Researcher: The target is the DUF982 domain-containing protein from Phyllobacterium zundukense, possibly a single domain of it: MRNRPFPYVTIMTERVGRMHNVSSVEEAAEWLVMYWPRKHGEKLEAARRACLDCLEGTVTCTAARDAFIDAAKEADIYIRQQKV

The starting nanobody, numbered sequentially along its chain, is: QVQLQESGGGLVQAGGSLRLSCAASGRTSNIFIVGWFRQAPGKEREFVAAIVRLGGSTKYVDSVKGRFTISRDNSKNTVYLEMNSLKPEDTAVYYCGAAGLTGLTIYDAESYKYWGQGTQVTVSS

In silico complex, binder last:
């Protein structure tokens, strides 16, 4: 099984002061569904769509990563991103 | 586009074990998550457990934590629910449901687009 890697995006986890680096489209999709702090959000749904599209090969990993960053900012859990 | 078939239900004494299977066929690439739900007579389907198809992350309702284990074998497009330490309260028809990545709320049966026909689990005291 091949991952769709991207430069990491650091997000805050449920535990205060804990952080996690998300570095693939598959991992991002899993977080957007299983561990996201909000049930709903415009950027959340856009990120899920971008991840799906990337897994289907119709958008780039960069597009999915950018959408994930926007969702993390919407959920107020974005910390930083790896420079590329 | 996706067909789901449950199996493995039956009658078991309290304290016993059962393993349910949910075999998927058709366009399985559309499946992000598979969930087990159960429905007792006169009640709505309630969430039991779910597993992300590729990443394998799981969620459980509190009442089954430590007793039930959800797993998958992607080479067979099959999800399993191992049910141990069964109680009469676990008696229900068990359904597997499948959902895509978008528009998903894990715990809500309405988010799942594809369903099997169900398998009866009866736990006698």
């Amino acid at each position: 099984m091949r991952n769709r890697p991207f430069p990491y995006v650091t997000i805050m986890t449920e535990r205060v002061g804990r952080m996690h680096n998300v570095s693939s489209v598959e991992e991002a999709a899993e977080w957007l569904v299983m561990y996201w702090p909000r049930k709903h959000g415009e950027k959340l749904e856009a990120a899920r769509r971008a991840c799906l599209d990337c897994l289907e090969g119709t958008v780039t990993c960069t597009a999915a990563r950018d959408a994930f960053i926007d969702a993390a900012k919407e959920a107020d859990i974005y910390i930083r991103q790896q420079k590329v | 586009q996706v067909q789901l078939q449950e199996s493995g239900g039956g009658l078991v004494q309290a304290g016993g074990s059962l393993r349910l299977s949910c075999a998927a066929s058709g366009r399985t690439s559309n499946i992000f998550i598979v969930g087990w739900f159960r429905q007792a007579p006169g009640k709505e389907r309630e969430f039991v457990a779910a597993i992300v198809r590729l990443g394998g992350s799981t969620k459980y309702v509190d009442s089954v934590k430590g007793r039930f284990t959800i797993s998958r074998d992607n080479s067979k497009n099959t999800v399993y629910l191992e049910m141990n330490s069964l109680k009469p309260e676990d008696t229900a028809v068990y359904y597997c449901g499948a959902a895509g990545l978008t528009g998903l709320t894990i715990y809500d049966a309405e988010s799942y687009k594809y369903w099997g026909q169900g398998t009866q689990v009866t736990v006698s005291s």

Modeller: All the structures and shifts in binding discussed here are computed predictions, not experimental observations.

Researcher: What does E110G do in the binder's CDR3?

Modeller: Predicted binding is essentially unchanged. Neither the glutamate nor the glycine makes lasting contact with the target, which probably explains the indifference. The starting design remains the parent sequence, on which the next mutant is built.

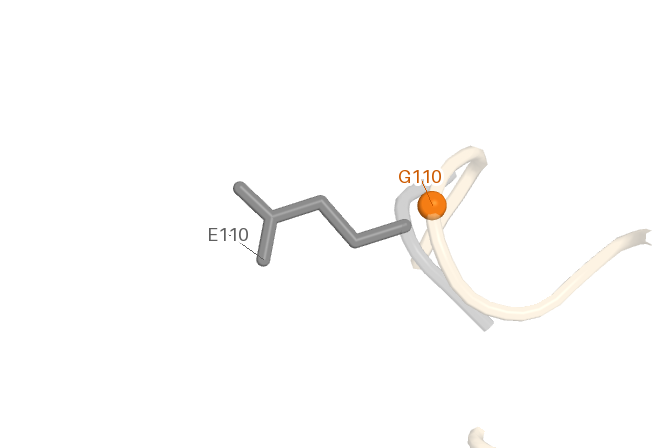
E110G, with the old side chain in gray and the new residue in orange; target residues, blue in the close-ups, are too distant to appear here. Each close-up shows one of several predicted models, with close polar atoms joined by dashes; a bond that most other predictions lack is treated as absent in the text.

Researcher: And K59L, in CDR2?

Modeller: That mutant is predicted to bind far more weakly. The lysine lies against target M34 and hydrogen-bonds to its backbone, whereas leucine only grazes that residue. Leucine is shorter and has no side-chain donor, which likely accounts for the loss. K59 stays.

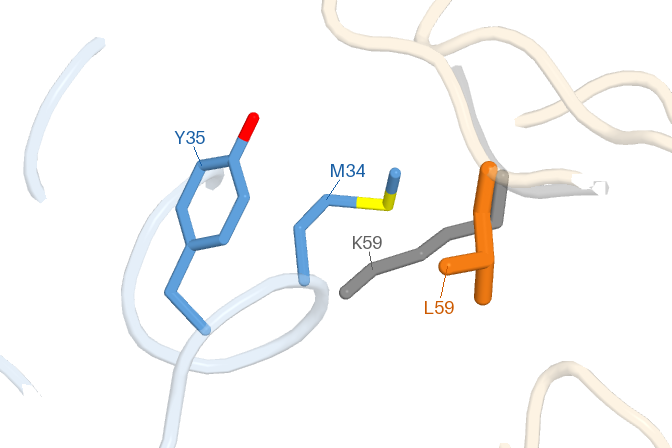
K59L beside target M34 and Y35.

Researcher: How does F32H fare in CDR1?

Modeller: It comes out far behind in the prediction. Phenylalanine covers target A29 and V33, while histidine rests on target L52 instead. Binder S57 also loses hydrogen bonding to the target, although binder I33 and G55 gain contacts. The nonpolar A29 and V33 patch seems to prefer a hydrophobic ring, and F32 is retained.

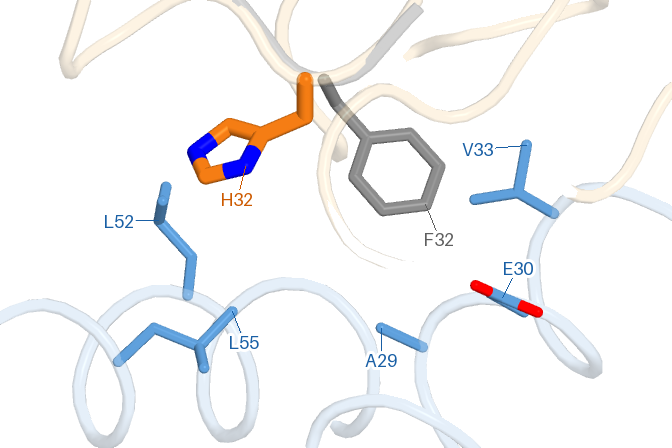
F32H with target A29, E30, V33, L52 and L55.

Researcher: What about L104Y, in CDR3?

Modeller: Predicted binding is sharply reduced. The leucine touches target V33, and its backbone hydrogen-bonds to target R48. With tyrosine, the binder cannot be placed reliably, so there are no new contacts to compare. The larger ring may not fit, but that is a guess. The parent sequence keeps L104.

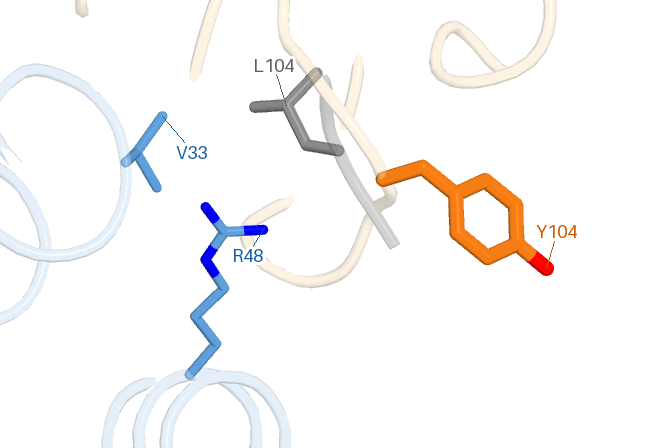
L104Y near target V33 and R48.

Researcher: What happens with F32N/L101V/G103I?

Modeller: This combination is expected to hurt badly and is dropped. In the parent sequence, F32 covers target A29 and V33, L101 nestles among target A29, R48, C51 and L52, and the G103 backbone hydrogen-bonds to target E45. The mutant has no dependable modelled position. Shrinking hydrophobic side chains and replacing a flexible glycine could each matter, but their effects cannot be separated.

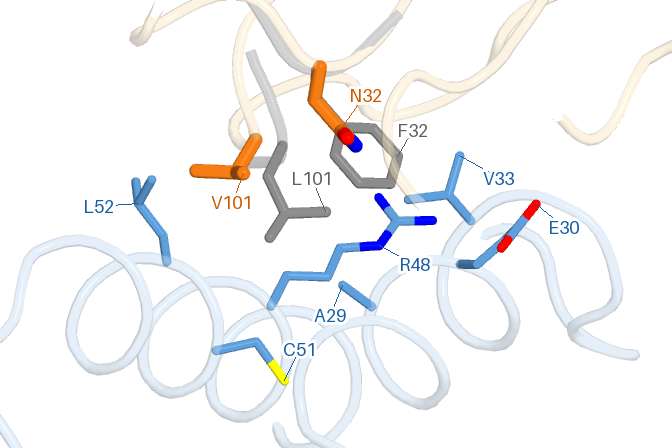
L101V and F32N, overlaid on the parent sequence's pose, with target A29, V33, R48, C51 and L52.

Researcher: And L101D alone?

Modeller: It is predicted to weaken binding greatly. How this mutant would sit is uncertain too. Target R48 might look like a partner for aspartate, but the leucine also contacts target A29, C51 and L52. A charge is probably costly in such nonpolar surroundings, and L101 stays.

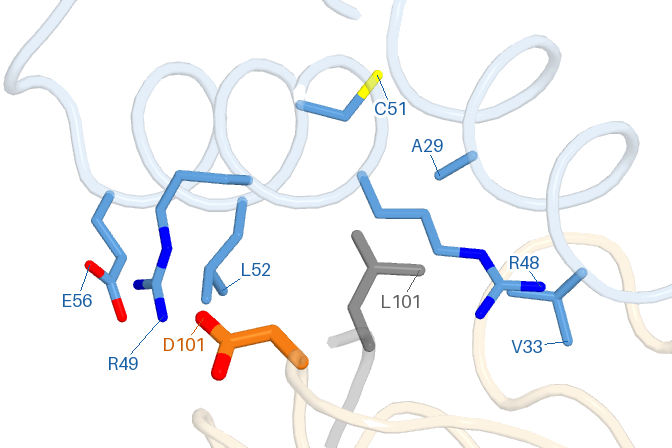
L101D, overlaid on the parent sequence's pose, among target A29, V33, R48, C51 and L52.

Researcher: What does S57F/K59D/I106M give?

Modeller: Much weaker predicted binding, so none of it is kept. Binder S57 hydrogen-bonds to target E30 and Y35, whereas phenylalanine only lies against target A29, E30 and M34. Aspartate at 59 loses the lysine's hold on target M34, and methionine at 106 keeps target M34 but leaves V33. The binder shifts, and its R53 forms a salt bridge with target E56. That apparently fails to compensate, though no single change can be blamed.

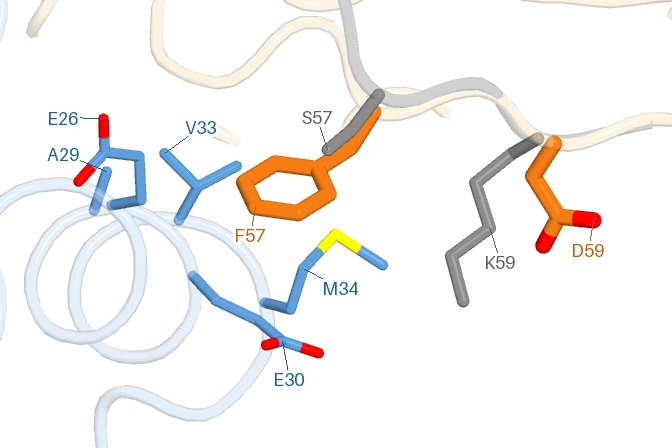
S57F and K59D, with the old binder overlaid on the new pose, near target A29, E30 and M34.

Researcher: How about S57T?

Modeller: It is expected to hurt a great deal. Threonine keeps the side-chain hydrogen bond to target E30, but the bond from its backbone to E30 and the bond to target Y35 disappear. The added methyl group may crowd a closely fitted stretch of CDR2. Serine remains.

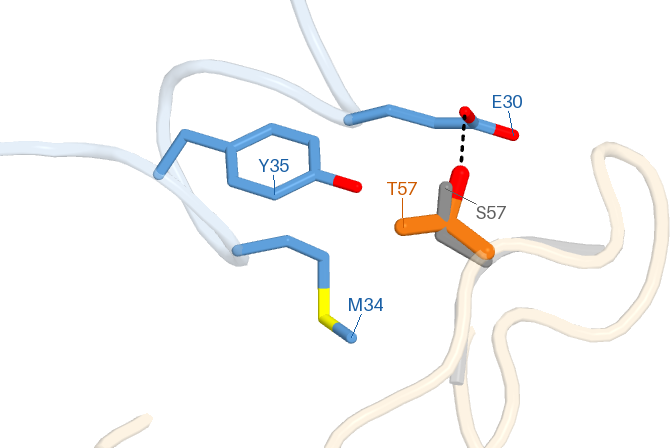
S57T with target E30, M34 and Y35.

Researcher: And V52T, also in CDR2?

Modeller: Predicted binding is improved. Threonine has nearly valine's shape and still rests against target E30 and M34, while adding a hydrogen bond to E30. Giving that carboxylate a polar partner without sacrificing fit is the likely benefit. Nearby, the binder's backbone bond to E30 passes from S57 to G55, and binder F32 and I33 gain contact with target E30 and M34, respectively. V52T joins the parent sequence.

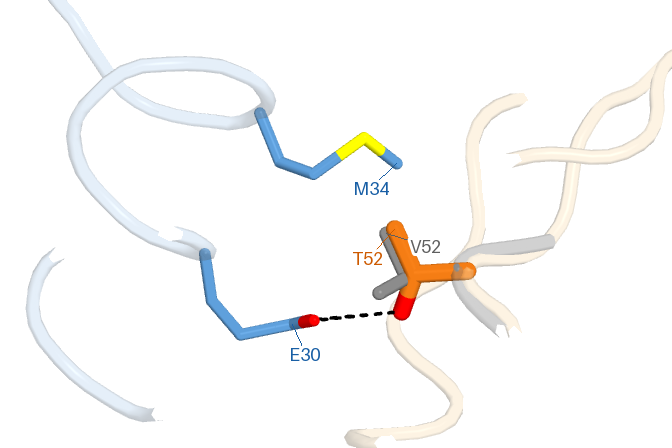
V52T beside target E30 and M34.

Researcher: What does G55L/T58A/T102L do?

Modeller: This mutant is predicted to bind more tightly, and all three changes are carried forward. In CDR2, leucine at 55 keeps the backbone bond to target E30 and spreads across target E26, E27 and E30. In CDR3, leucine at 102 keeps contact with target R48 and R49 and also reaches target L52. Binder position 58 only skims target M34 and Y35 either way.

Glutamate and arginine have hydrocarbon stems that leucine can lie along. The added packing plausibly outweighs the loss of binder S57's bond to target Y35 and binder L101's contact with target C51, but the credit belongs to the set.

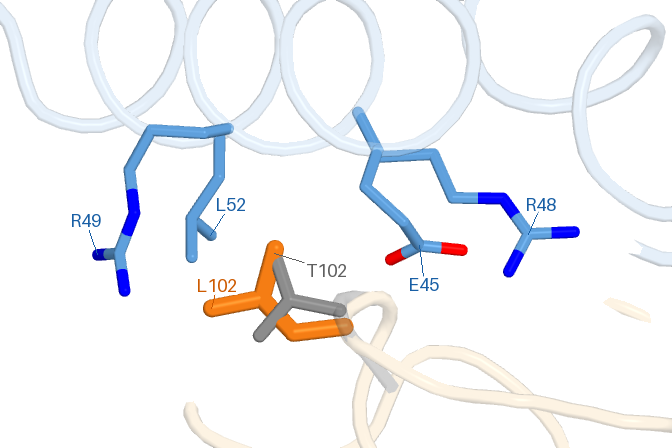
T102L with target E45, R48, R49 and L52.

Researcher: How does F32E/L55V/K59R compare?

Modeller: It falls far behind the new parent sequence in the prediction and is set aside. Glutamate at 32 gives up the ring's contacts with target A29, E30 and V33. Valine at 55 touches only target E30, without the backbone bond. Arginine at 59 preserves the lysine's contacts and adds a salt bridge to target E14. The lost packing probably dominates, leaving arginine's own effect unknown.

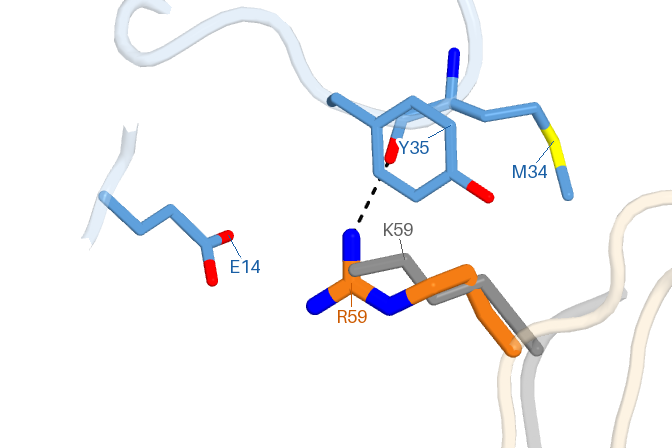
K59R with target E14, M34 and Y35.

Researcher: What about L55F in the binder?

Modeller: Predicted binding is greatly reduced. Phenylalanine still covers target E26, E27 and E30, but the backbone bond to E30 is lost, while binder S57 regains its bond to target Y35. The ring may displace the loop, although these modest differences do not fully explain so large a drop. Leucine stays.

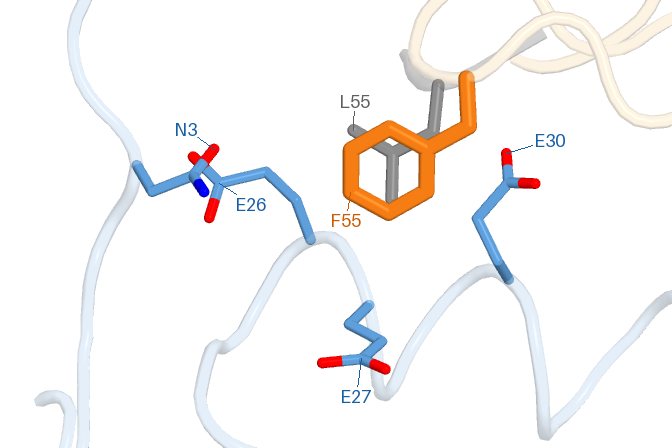
Binder L55F near target N3, E26, E27 and E30.

Researcher: And L54Y, next door?

Modeller: That change is predicted to weaken binding and is not kept. Leucine contacts target E26, and tyrosine additionally reaches target M1 and the target's own L55. However, binder I33 parts from target M34, and binder S57 from target Y35. The extra reach may come at the expense of fit elsewhere.

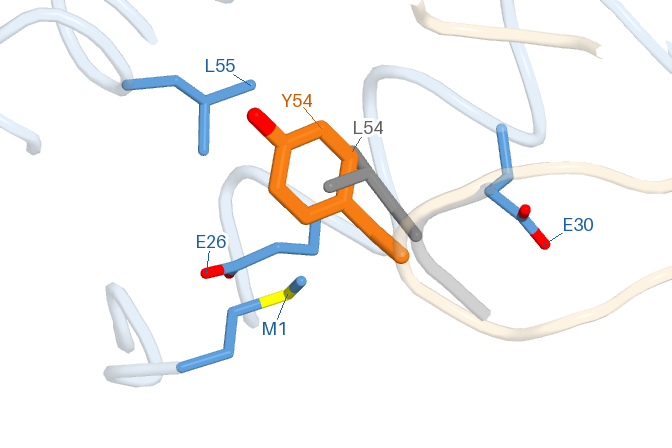
L54Y with target M1, E26, E30 and L55.

Researcher: What comes of S57W/L101D/G103R?

Modeller: It is expected to hurt severely, so the parent sequence stands. Tryptophan at 57 leans on target E30, W31 and Y35 but lacks serine's hydrogen bond to E30. Aspartate at 101 leaves target R48 and scarcely meets target L52. Arginine at 103 loses the backbone bond to target E45 and brings positive charge close to target R49. The binder also shifts position, and any of these changes could contribute.

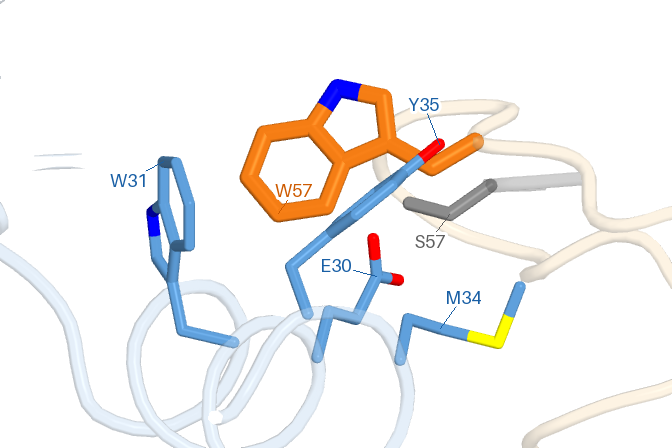
S57W among target E30, W31, M34 and Y35.

Researcher: How does L54F do?

Modeller: It comes out behind in the prediction. Like tyrosine, phenylalanine keeps target E26 and adds target M1 and L55, while binder I33 again loses target M34. Here binder L55 also loses target E26. Since both rings fare worse, bulk is a likelier cause than tyrosine's hydroxyl. L54 is retained.

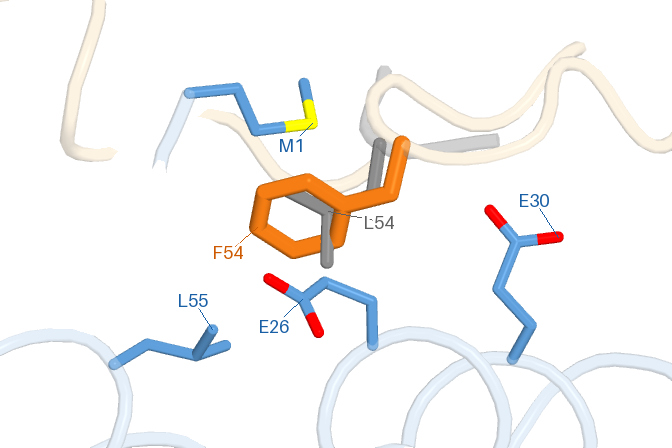
L54F with target M1, E26, E30 and L55.

Researcher: And L55I/G56T/L104M?

Modeller: This mutant is predicted to bind much more weakly and is discarded. Isoleucine at 55 has no lasting target contact, and position 56 only brushes target E30, as before. Methionine at 104 keeps the backbone bond to target R48 but loses target V33. Binder K59's bond to target M34 also goes. Side chains that branch close to the backbone may distort CDR2, though that effect is not isolated here.

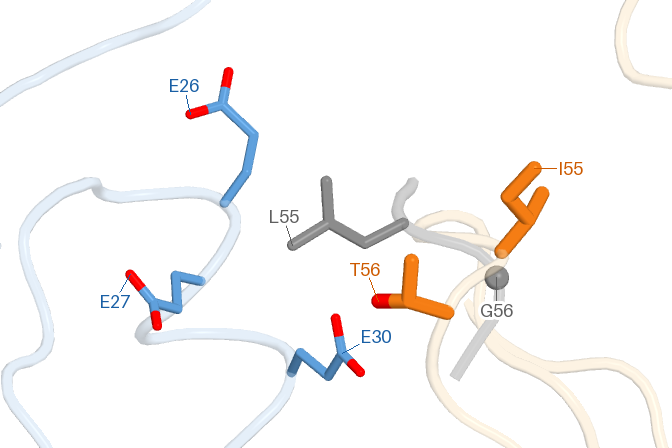
Binder L55I and G56T beside target E26, E27 and E30.

Researcher: Which design is best overall?

Modeller: The one carrying V52T/G55L/T58A/T102L, which is predicted to bind far more tightly than the start and has a confidently modelled interface. Its sequence is: QVQLQESGGGLVQAGGSLRLSCAASGRTSNIFIVGWFRQAPGKEREFVAAITRLLGSAKYVDSVKGRFTISRDNSKNTVYLEMNSLKPEDTAVYYCGAAGLLGLTIYDAESYKYWGQGTQVTVSS

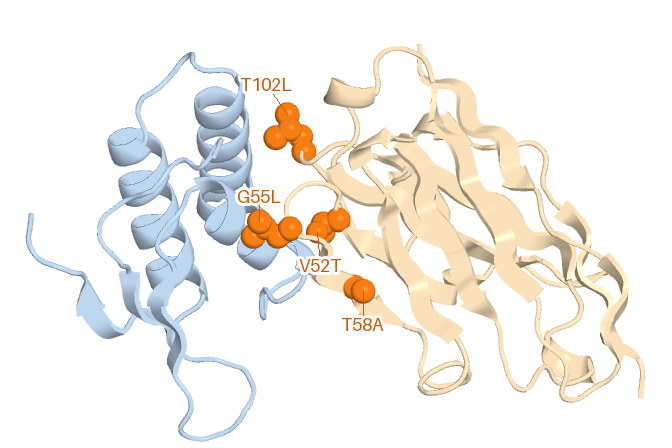
The whole final complex, with the target pale blue, the binder pale orange and side chains that differ from the start as orange spheres.

Researcher: So what does this target want from a binder?

Modeller: The predictions favor hydrogen bonds to target E30, surrounded by well-fitted hydrophobic side chains. In CDR2, the small hydroxyl residues T52 and S57 and the backbone of L55 supply those bonds. Binder L54 lies against target E26, binder L55 spans target E26, E27 and E30, and binder K59 offers a long donor to the backbone of target M34.

In CDR1, they favor the nonpolar ring of F32 over target A29 and V33. In CDR3, the favored design sets L101 and L102 against target R48 and L52, L104 against target V33, and I106 against target M34, while the backbones of G103 and L104 bond to target E45 and R48.

The predictions disfavor aromatic rings at binder positions 54, 55 and 104, histidine at 32, even the slightly larger threonine at 57, leucine at 59 and negative charge at 101. New contacts appear to help when they preserve the fit around target E30 and M34.